A helical minibinder against a Dysgonomonas TonB domain protein

The starting design is a 73-residue minibinder that lays its first and third helices across the strands of its target, a TonB C-terminal domain-containing protein from Dysgonomonas. The structures and binding effects described here are computed predictions, and none has been measured.

Target sequence: MISISSLSAQNGVSAKLIPVEVESADIIAPQFPGGEAGLYKFIESNTRYPYLLLKIDMEGDLDIKFNVDKNGVVQDVEITRGFDPVADDEVIRMVKAMPRWIPATHSGQPVKMDQKLTISFKADDNLKKRAKEQREKEPNDNFYIGSLIINETDLSGIDSGEVAPGVISQSDTLLNRSPQFPGGKDALEAYLKSNLKYPKRAIQMGIEGRVIFNILISEQGEISRIALFKGIFRDCNEEAFYLIKKMPKWIPGLKDGKPAPMEVMLPIPFVLPK

Starting binder: KKSFYENVKDRMVKGFPENAEEIEKAGNEFLDAIKITRKKGAGASPEEEERLARTKKKFVDLVDELLNKYLFG

Predicted complex (target, then binder):
């Protein structure tokens, strides 16, 4: 017998319902139409493995919480443990697209109640092949890249007191330093020139411009978040994303003499040869 | 806590103090459009959606122009 989770693994997305503790025996939890099987089928059918992550075999789990109100409507959707901003946004979209649930009851009366899920992304070669074929059939979709712009991951708790290479910093001191690409600006320029592969469609269409990302450099020098600030064309935005993903560790910024996570506004120019 | 675009605005003001008023104006117009559009959700009018698109383009183009001058000018 082939299990449902074995069939649903074809899209590389699976889900597990996290049990919610109930304080009273009179509480019945919310139920998705068709029960847990209906829930998992909906999630697996309606969650797209982001192509940008699938292409590089980026796998992971995320945890999401939402409220099912007394009318069965999904509210207050929140990622409680993120995986990647692109995947997080897609899962948020999917949860917001759910149909009405059967609401929780307390002594037979509808009440609102939280639900928690783990969503898992697991790649394989057949999935990658199918995704590549499907993507070649799709029109260029500017709003697909826009989901990167709408990443609402809270960055306000991270002290990024200065903007670094490719952006504004007028005073590095011994104790306060912006993140730096290893080897500085010249090495960054050389990296971009050596590794940028101008997309064929962009050449054919004469597309030029700067793709600008806001990236978060951790206190260990890792690139931990990649948010699209300005795009020009889907294929260019995707090429710029992969250039950033392949970068070596950066030299972390310093705040009061200590390594600190900091944001960098990074423009990546696409300039056709004259 | 500050949103993504609010953080970008504040960083650009700090980095380009001569342009602070222009950056604040464009950034706040865009942030206001976000608030209005999100509050209404599916009920946002075509005019509100156009305002969101227009204010976003203005703010993003200003940021791009300033970064380009600093790095390449």
């Amino acid at each position: 017998m082939i299990s449902i989770s074995s069939l649903s693994a074809q899209n590389g997305v699976s889900a597990k319902l996290i049990p919610v503790e109930v304080e009273s025996a009179d509480i019945i939890a919310p139920q998705f139409p068709g029960g847990e099987a209906g829930l998992y089928k909906f999630i697996e059918s309606n969650t797209r493995y982001p192509y940008l992550l699938l292409k590089i075999d980026m796998e992971g789990d995320l945890d999401i919480k939402f409220n099912v109100d007394k009318n069965g409507v999904v509210q207050d959707v929140e990622i409680t443990r993120g995986f990647d901003p692109v995947a997080d946004d897609e899962v948020i979209r999917m949860v917001k697209a759910m149909p009405r649930w059967i609401p929780a009851t307390h002594s037979g009366q509808p009440v609102k109640m939280d639900q928690k899920l783990t969503i898992s992304f697991k790649a394989d070669d057949n999935l990658k092949k199918r995704a590549k074929e499907q993507r070649e059939k799709e029109p260029n979709d500017n709003f697909y890249i826009g989901s990167l712009i709408i990443n609402e991951t809270d960055l306000s708790g991270i002290d990024s007191g200065e903007v670094a290479p490719g952006v504004i910093s007028q005073s590095d001191t011994l104790l306060n330093r912006s993140p730096q690409f290893p080897g500085g600006k010249d090495a960054l320029e050389a990296y971009l020139k050596s590794n940028l592969k101008y997309p064929k469609r962009a050449i054919q269409m004469g597309i030029e411009g700067r793709v600008i990302f806001n990236i978060l450099i951790s206190e260990q020098g890792e690139i931990s978040r990649i948010a699209l600030f300005k795009g020009i064309f889907r294929d260019c935005n995707e090429e710029a994303f992969y250039l950033i993903k392949k970068m070596p560790k950066w030299i972390p910024g310093l705040k009061d003499g200590k390594p600190a996570p900091m944001e960098v506004m990074l423009p990546i120019p696409f300039v056709l040869p004259k | 806590k500050k949103s993504f675009y609010e953080n970008v605005k504040d960083r650009m003001v700090k980095g380009f103090p001569e342009n602070a008023e222009e950056i604040e104006k464009a950034g706040n117009e865009f942030l206001d459009a976000i608030k209005i559009t999100r509050k209404k959700g599916a009920g946002a009018s075509p005019e509100e959606e156009e305002r969101l698109a227009r204010t976003k383009k203005k703010f993003v183009d200003l940021v791009d122009e300033l970064l380009n001058k600093y790095l390449f000018g």

Binder residues F4, Y5, V8, F59, V60 and V63 gather around the target's F229. Further along helix 3, D64 forms salt bridges with target R210 and K230, while L67 rests on target I168, I212 and M265. This design is the current lead until a variant improves on it.

F59->V shrinks a helix 3 side chain that lies against target F229. Predicted affinity is essentially unchanged, and the current lead stands. The pose shifts, the valine only grazes F229, and binder V63 picks up target M265, which may compensate.

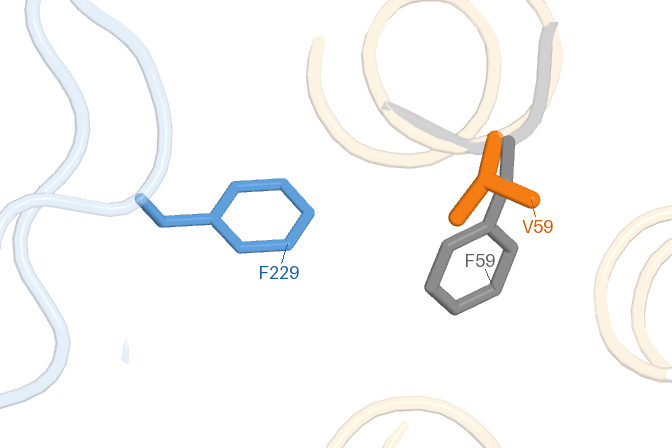
F59->V beside target F229, with the old side chain in gray, the new one in orange and the target in blue. Only one of the repeated predictions is pictured each time, with dashes for its possible hydrogen bonds; the text counts only contacts that most of the models share.

Y5->V removes another ring touching target F229, this time from helix 1. The calculation has no real preference, so tyrosine stays. In a shifted pose, the valine brushes target I145, and binder K56 settles against that same residue. Apparently either ring can be spared individually.

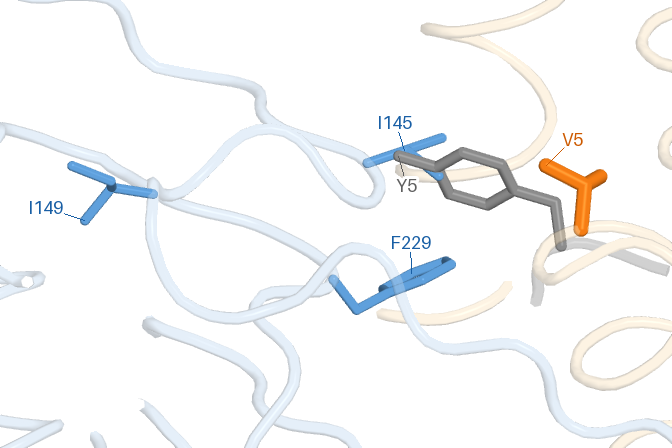
Y5->V with target I145, I149 and F229.

N68->E replaces a helix 3 amide that leans on target R210 and hydrogen bonds to it. Predicted affinity increases, making this the current lead. The glutamate keeps the packing and forms a salt bridge, so the likely benefit is a negative charge facing the arginine.

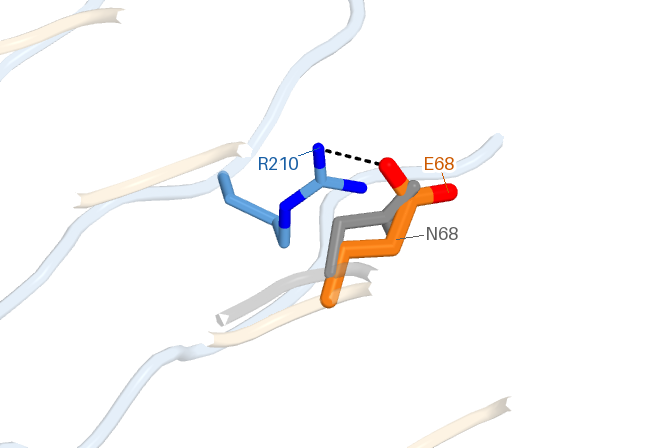
N68->E next to target R210.

V63->A/F72->Y alters two helix 3 residues, the valine contacting target F229 and the phenylalanine just reaching target E189. The pair is strongly disfavored by the calculation and is dropped. No reliable pose emerges. Lost packing around F229 is plausible, but neither substitution can be blamed separately.

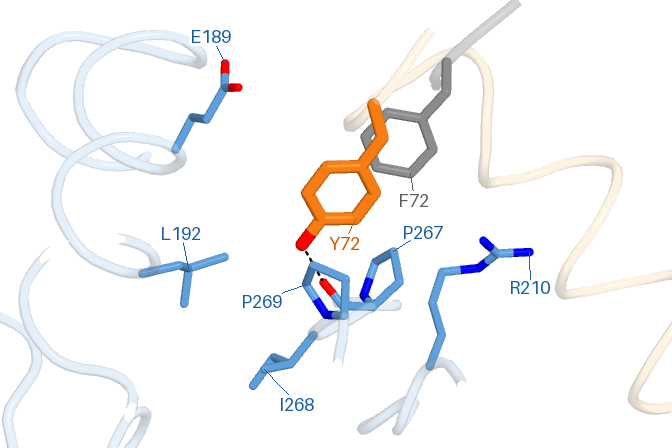
F72->Y among target E189, L192, R210, P267 and P269.

D64->N neutralizes the helix 3 aspartate that bridges target R210 and K230 and touches I212. The result is a large predicted loss, and aspartate is retained. The variant cannot be placed on the target with confidence. Because asparagine is nearly the same size, the missing charge is the probable cause.

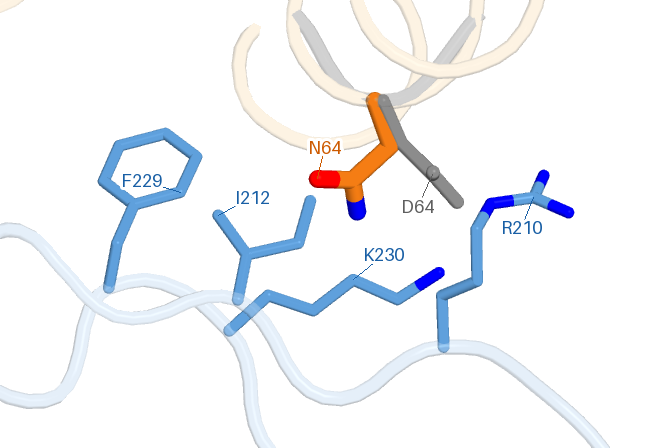
D64->N overlaid on the earlier pose, with target R210, I212, F229 and K230.

K14->S shortens a helix 1 lysine in glancing contact with target S160. Predicted binding stays about level, and the substitution is not kept. Serine finds no consistent partner, although binder Y70 gains contact with target Q170. The lysine seems to contribute little.

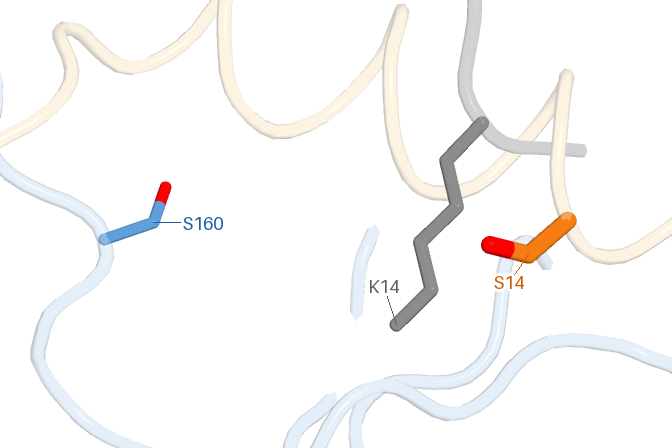
K14->S near target S160.

R11->Q changes a helix 1 arginine that lies against target S160 and forms a salt bridge with E263. This variant is a far better predicted binder and becomes the current lead. Glutamine contacts target V163 and E263 and hydrogen bonds to N214. The pose also moves: binder F4 loses target L155, while binder R38 meets target I92 and makes backbone hydrogen bonds with D76 and V77. The gain may reflect both the amide's fit against the strands and these distant contacts.

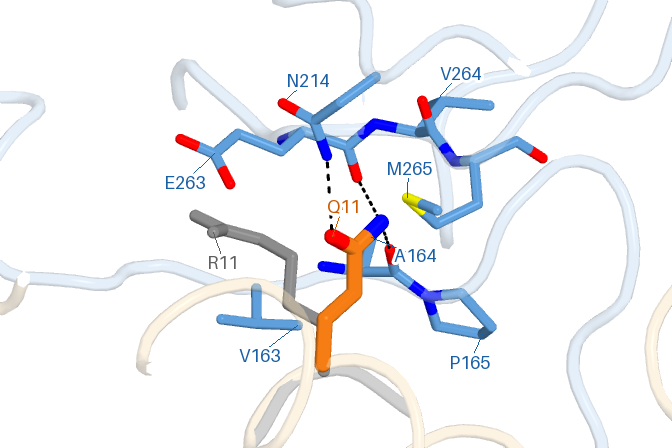
R11->Q with nearby target residues, including V163, N214 and E263.

K40->R/E49->D preserves both charges. K40, on helix 2, skims target V74 and Q75, and E49, on helix 3, forms a salt bridge with target K96. Predicted affinity decreases, so neither is adopted. Neither new side chain holds a stable contact, and the shifted pose costs binder Q11 its packing and R38 its bond to target D76. Aspartate may be too short to reach K96, though the two effects cannot be separated.

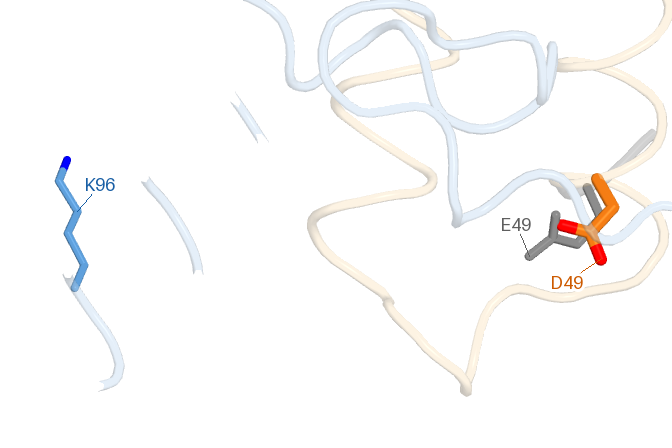
E49->D and target K96.

Q11->N takes a methylene out of the glutamine that touches target V163 and E263 and bonds to N214. It is predicted to bind worse, and glutamine stays. Asparagine hydrogen bonds instead to target E263 and the S160 backbone. An amide alone seems insufficient without the reach to pack and engage N214.

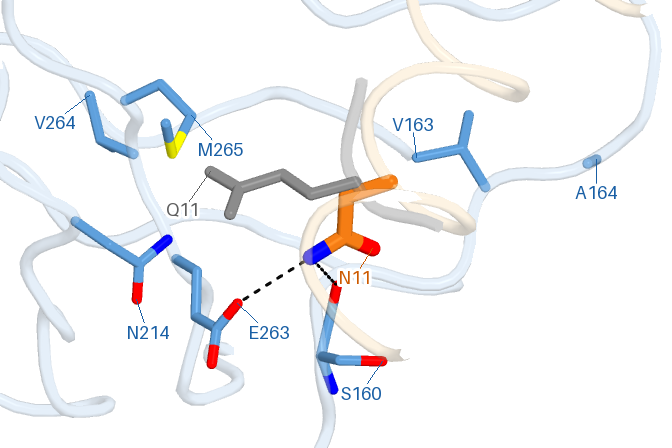
Q11->N amid target S160, V163, N214 and E263.

L71->Y enlarges a residue near the end of helix 3 that rests on target P267 and bonds through its backbone to K185. The calculation favors it, and it joins the current lead. Tyrosine keeps those contacts, adds packing against target V167, L188 and L266, and hydrogen bonds to the backbone of G166 and M265. A ring with a polar tip probably suits this largely nonpolar site with accessible backbone, even though binder R38 loses target I92.

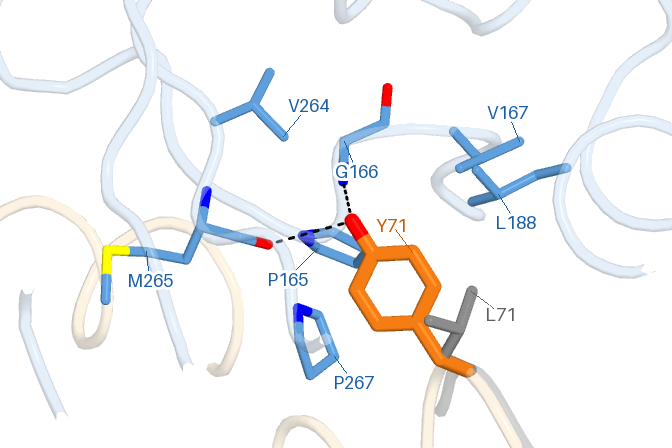
L71->Y surrounded by target G166, V167, L188, M265 and P267.

V8->I adds a carbon to a helix 1 side chain sitting on target F229 and M265. There is no appreciable predicted change, so the current lead keeps valine. Isoleucine additionally reaches target N214, and binder R38, L67 and F72 gain target I92, P267 and L192, respectively. These extra contacts do not explain the flat result.

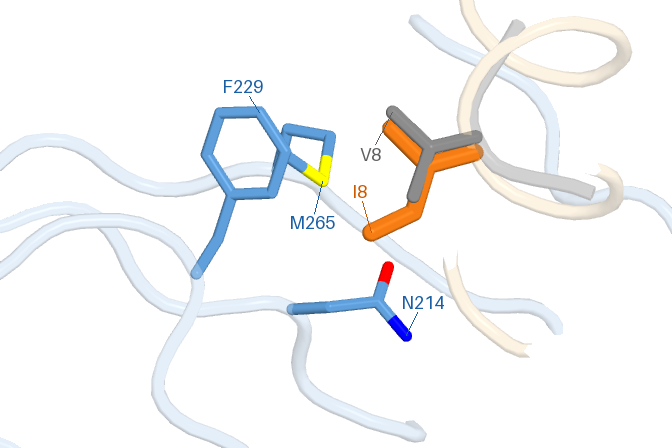
V8->I against target N214, F229 and M265.

Y71->I puts a branched aliphatic group in place of the ring that lies among target V167, L188, L266 and P267 and bonds to nearby backbone. This is a poorer predicted binder, and tyrosine remains. Isoleucine touches only target I168 and P267, without the hydrogen bonds. Since leucine also trails tyrosine, hydrophobicity alone appears not to make the most of this site.

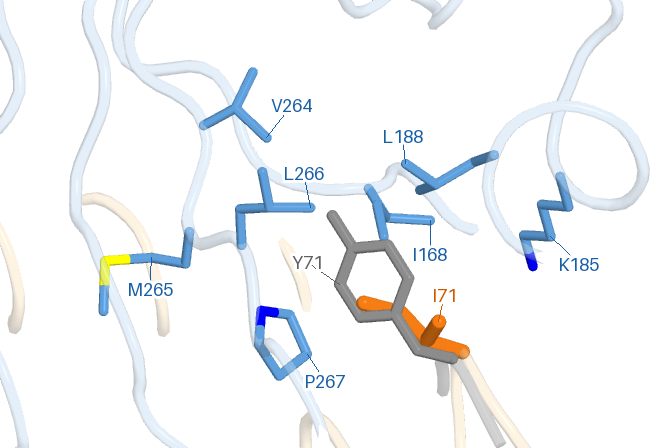
Y71->I with target I168, K185, L188, M265 and P267.

Q11->K/G43->M replaces the glutamine, now hydrogen bonded to target N214 and E263, and a loop glycine lightly touching target V73 and V74. The variant is disfavored by the calculation and set aside. Lysine lies against target P165 and E263 without those bonds, methionine contacts V73, and binder R38 regains target I92. Losing the N214 bond would fit the other results at position 11, but the methionine could also be responsible.

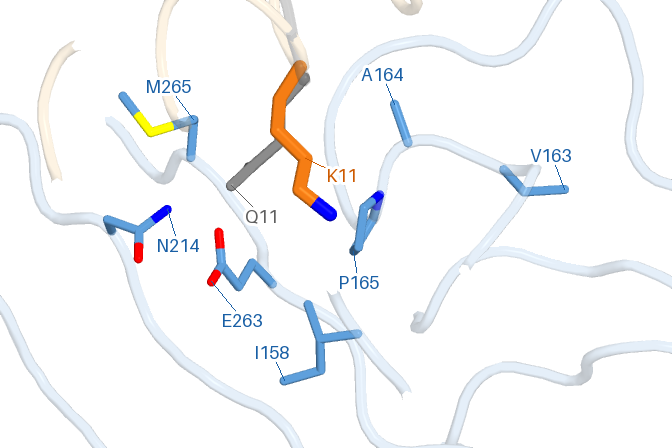
Q11->K near target V163, P165, N214 and E263.

V8->I/K14->A combines two helix 1 substitutions, at the valine on target F229 and M265 and at the lysine now grazing target G161. Together they give a predicted gain and become the current lead. Isoleucine again adds target N214, and alanine only brushes V167. As the pose shifts, binder K1 forms a salt bridge with target D159 and binder Y5 meets target L155. V8->I alone makes little predicted difference, so alanine seems to matter, perhaps by stabilizing the helix or letting it resettle. Whether it needs the isoleucine is untested.

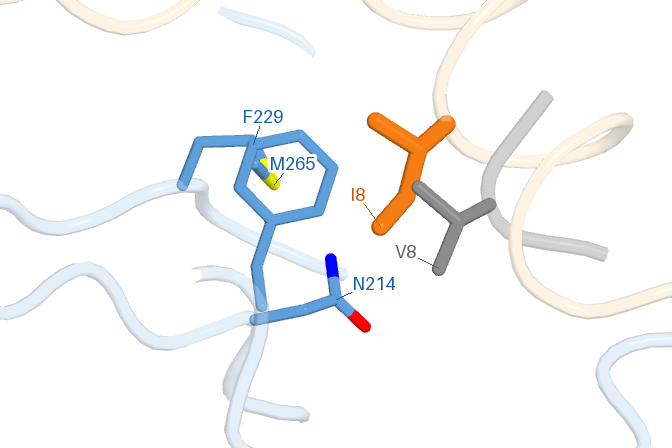
V8->I in the double variant, with target N214, F229 and M265.

The best design overall carries V8->I/R11->Q/K14->A/N68->E/L71->Y. It is predicted to bind far better than the start, with a confidently modelled interface.

Final binder: KKSFYENIKDQMVAGFPENAEEIEKAGNEFLDAIKITRKKGAGASPEEEERLARTKKKFVDLVDELLEKYYFG

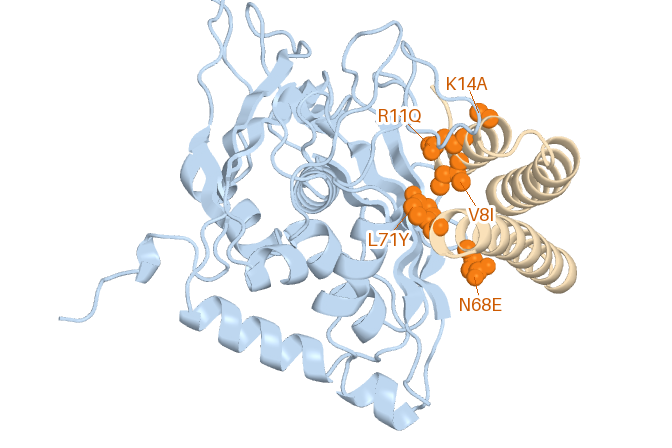
The final complex, with the target in pale blue, the binder in pale orange and the side chains that differ from the start as orange spheres.

The predictions favor a nonpolar cluster around target F229 and M265, supplied by binder F4, Y5, I8, F59, V60, V63 and L67, with valine tolerated at either 5 or 59. Beside it they favor acidic side chains, with binder D64 pairing with target R210 and K230, and E68 against R210, although its salt bridge is absent from the final model. Binder position 11 does best with glutamine reaching target N214 and E263, and position 71 with tyrosine packing near target L188 and P267 while bonding to the M265 backbone. Alanine at 14 is favored alongside isoleucine at 8. The binder changes to avoid are neutralizing D64, shortening Q11 or restoring its arginine, and making Y71 aliphatic. The combinations V63->A/F72->Y, K40->R/E49->D and Q11->K/G43->M are also disfavored, though only tested as pairs.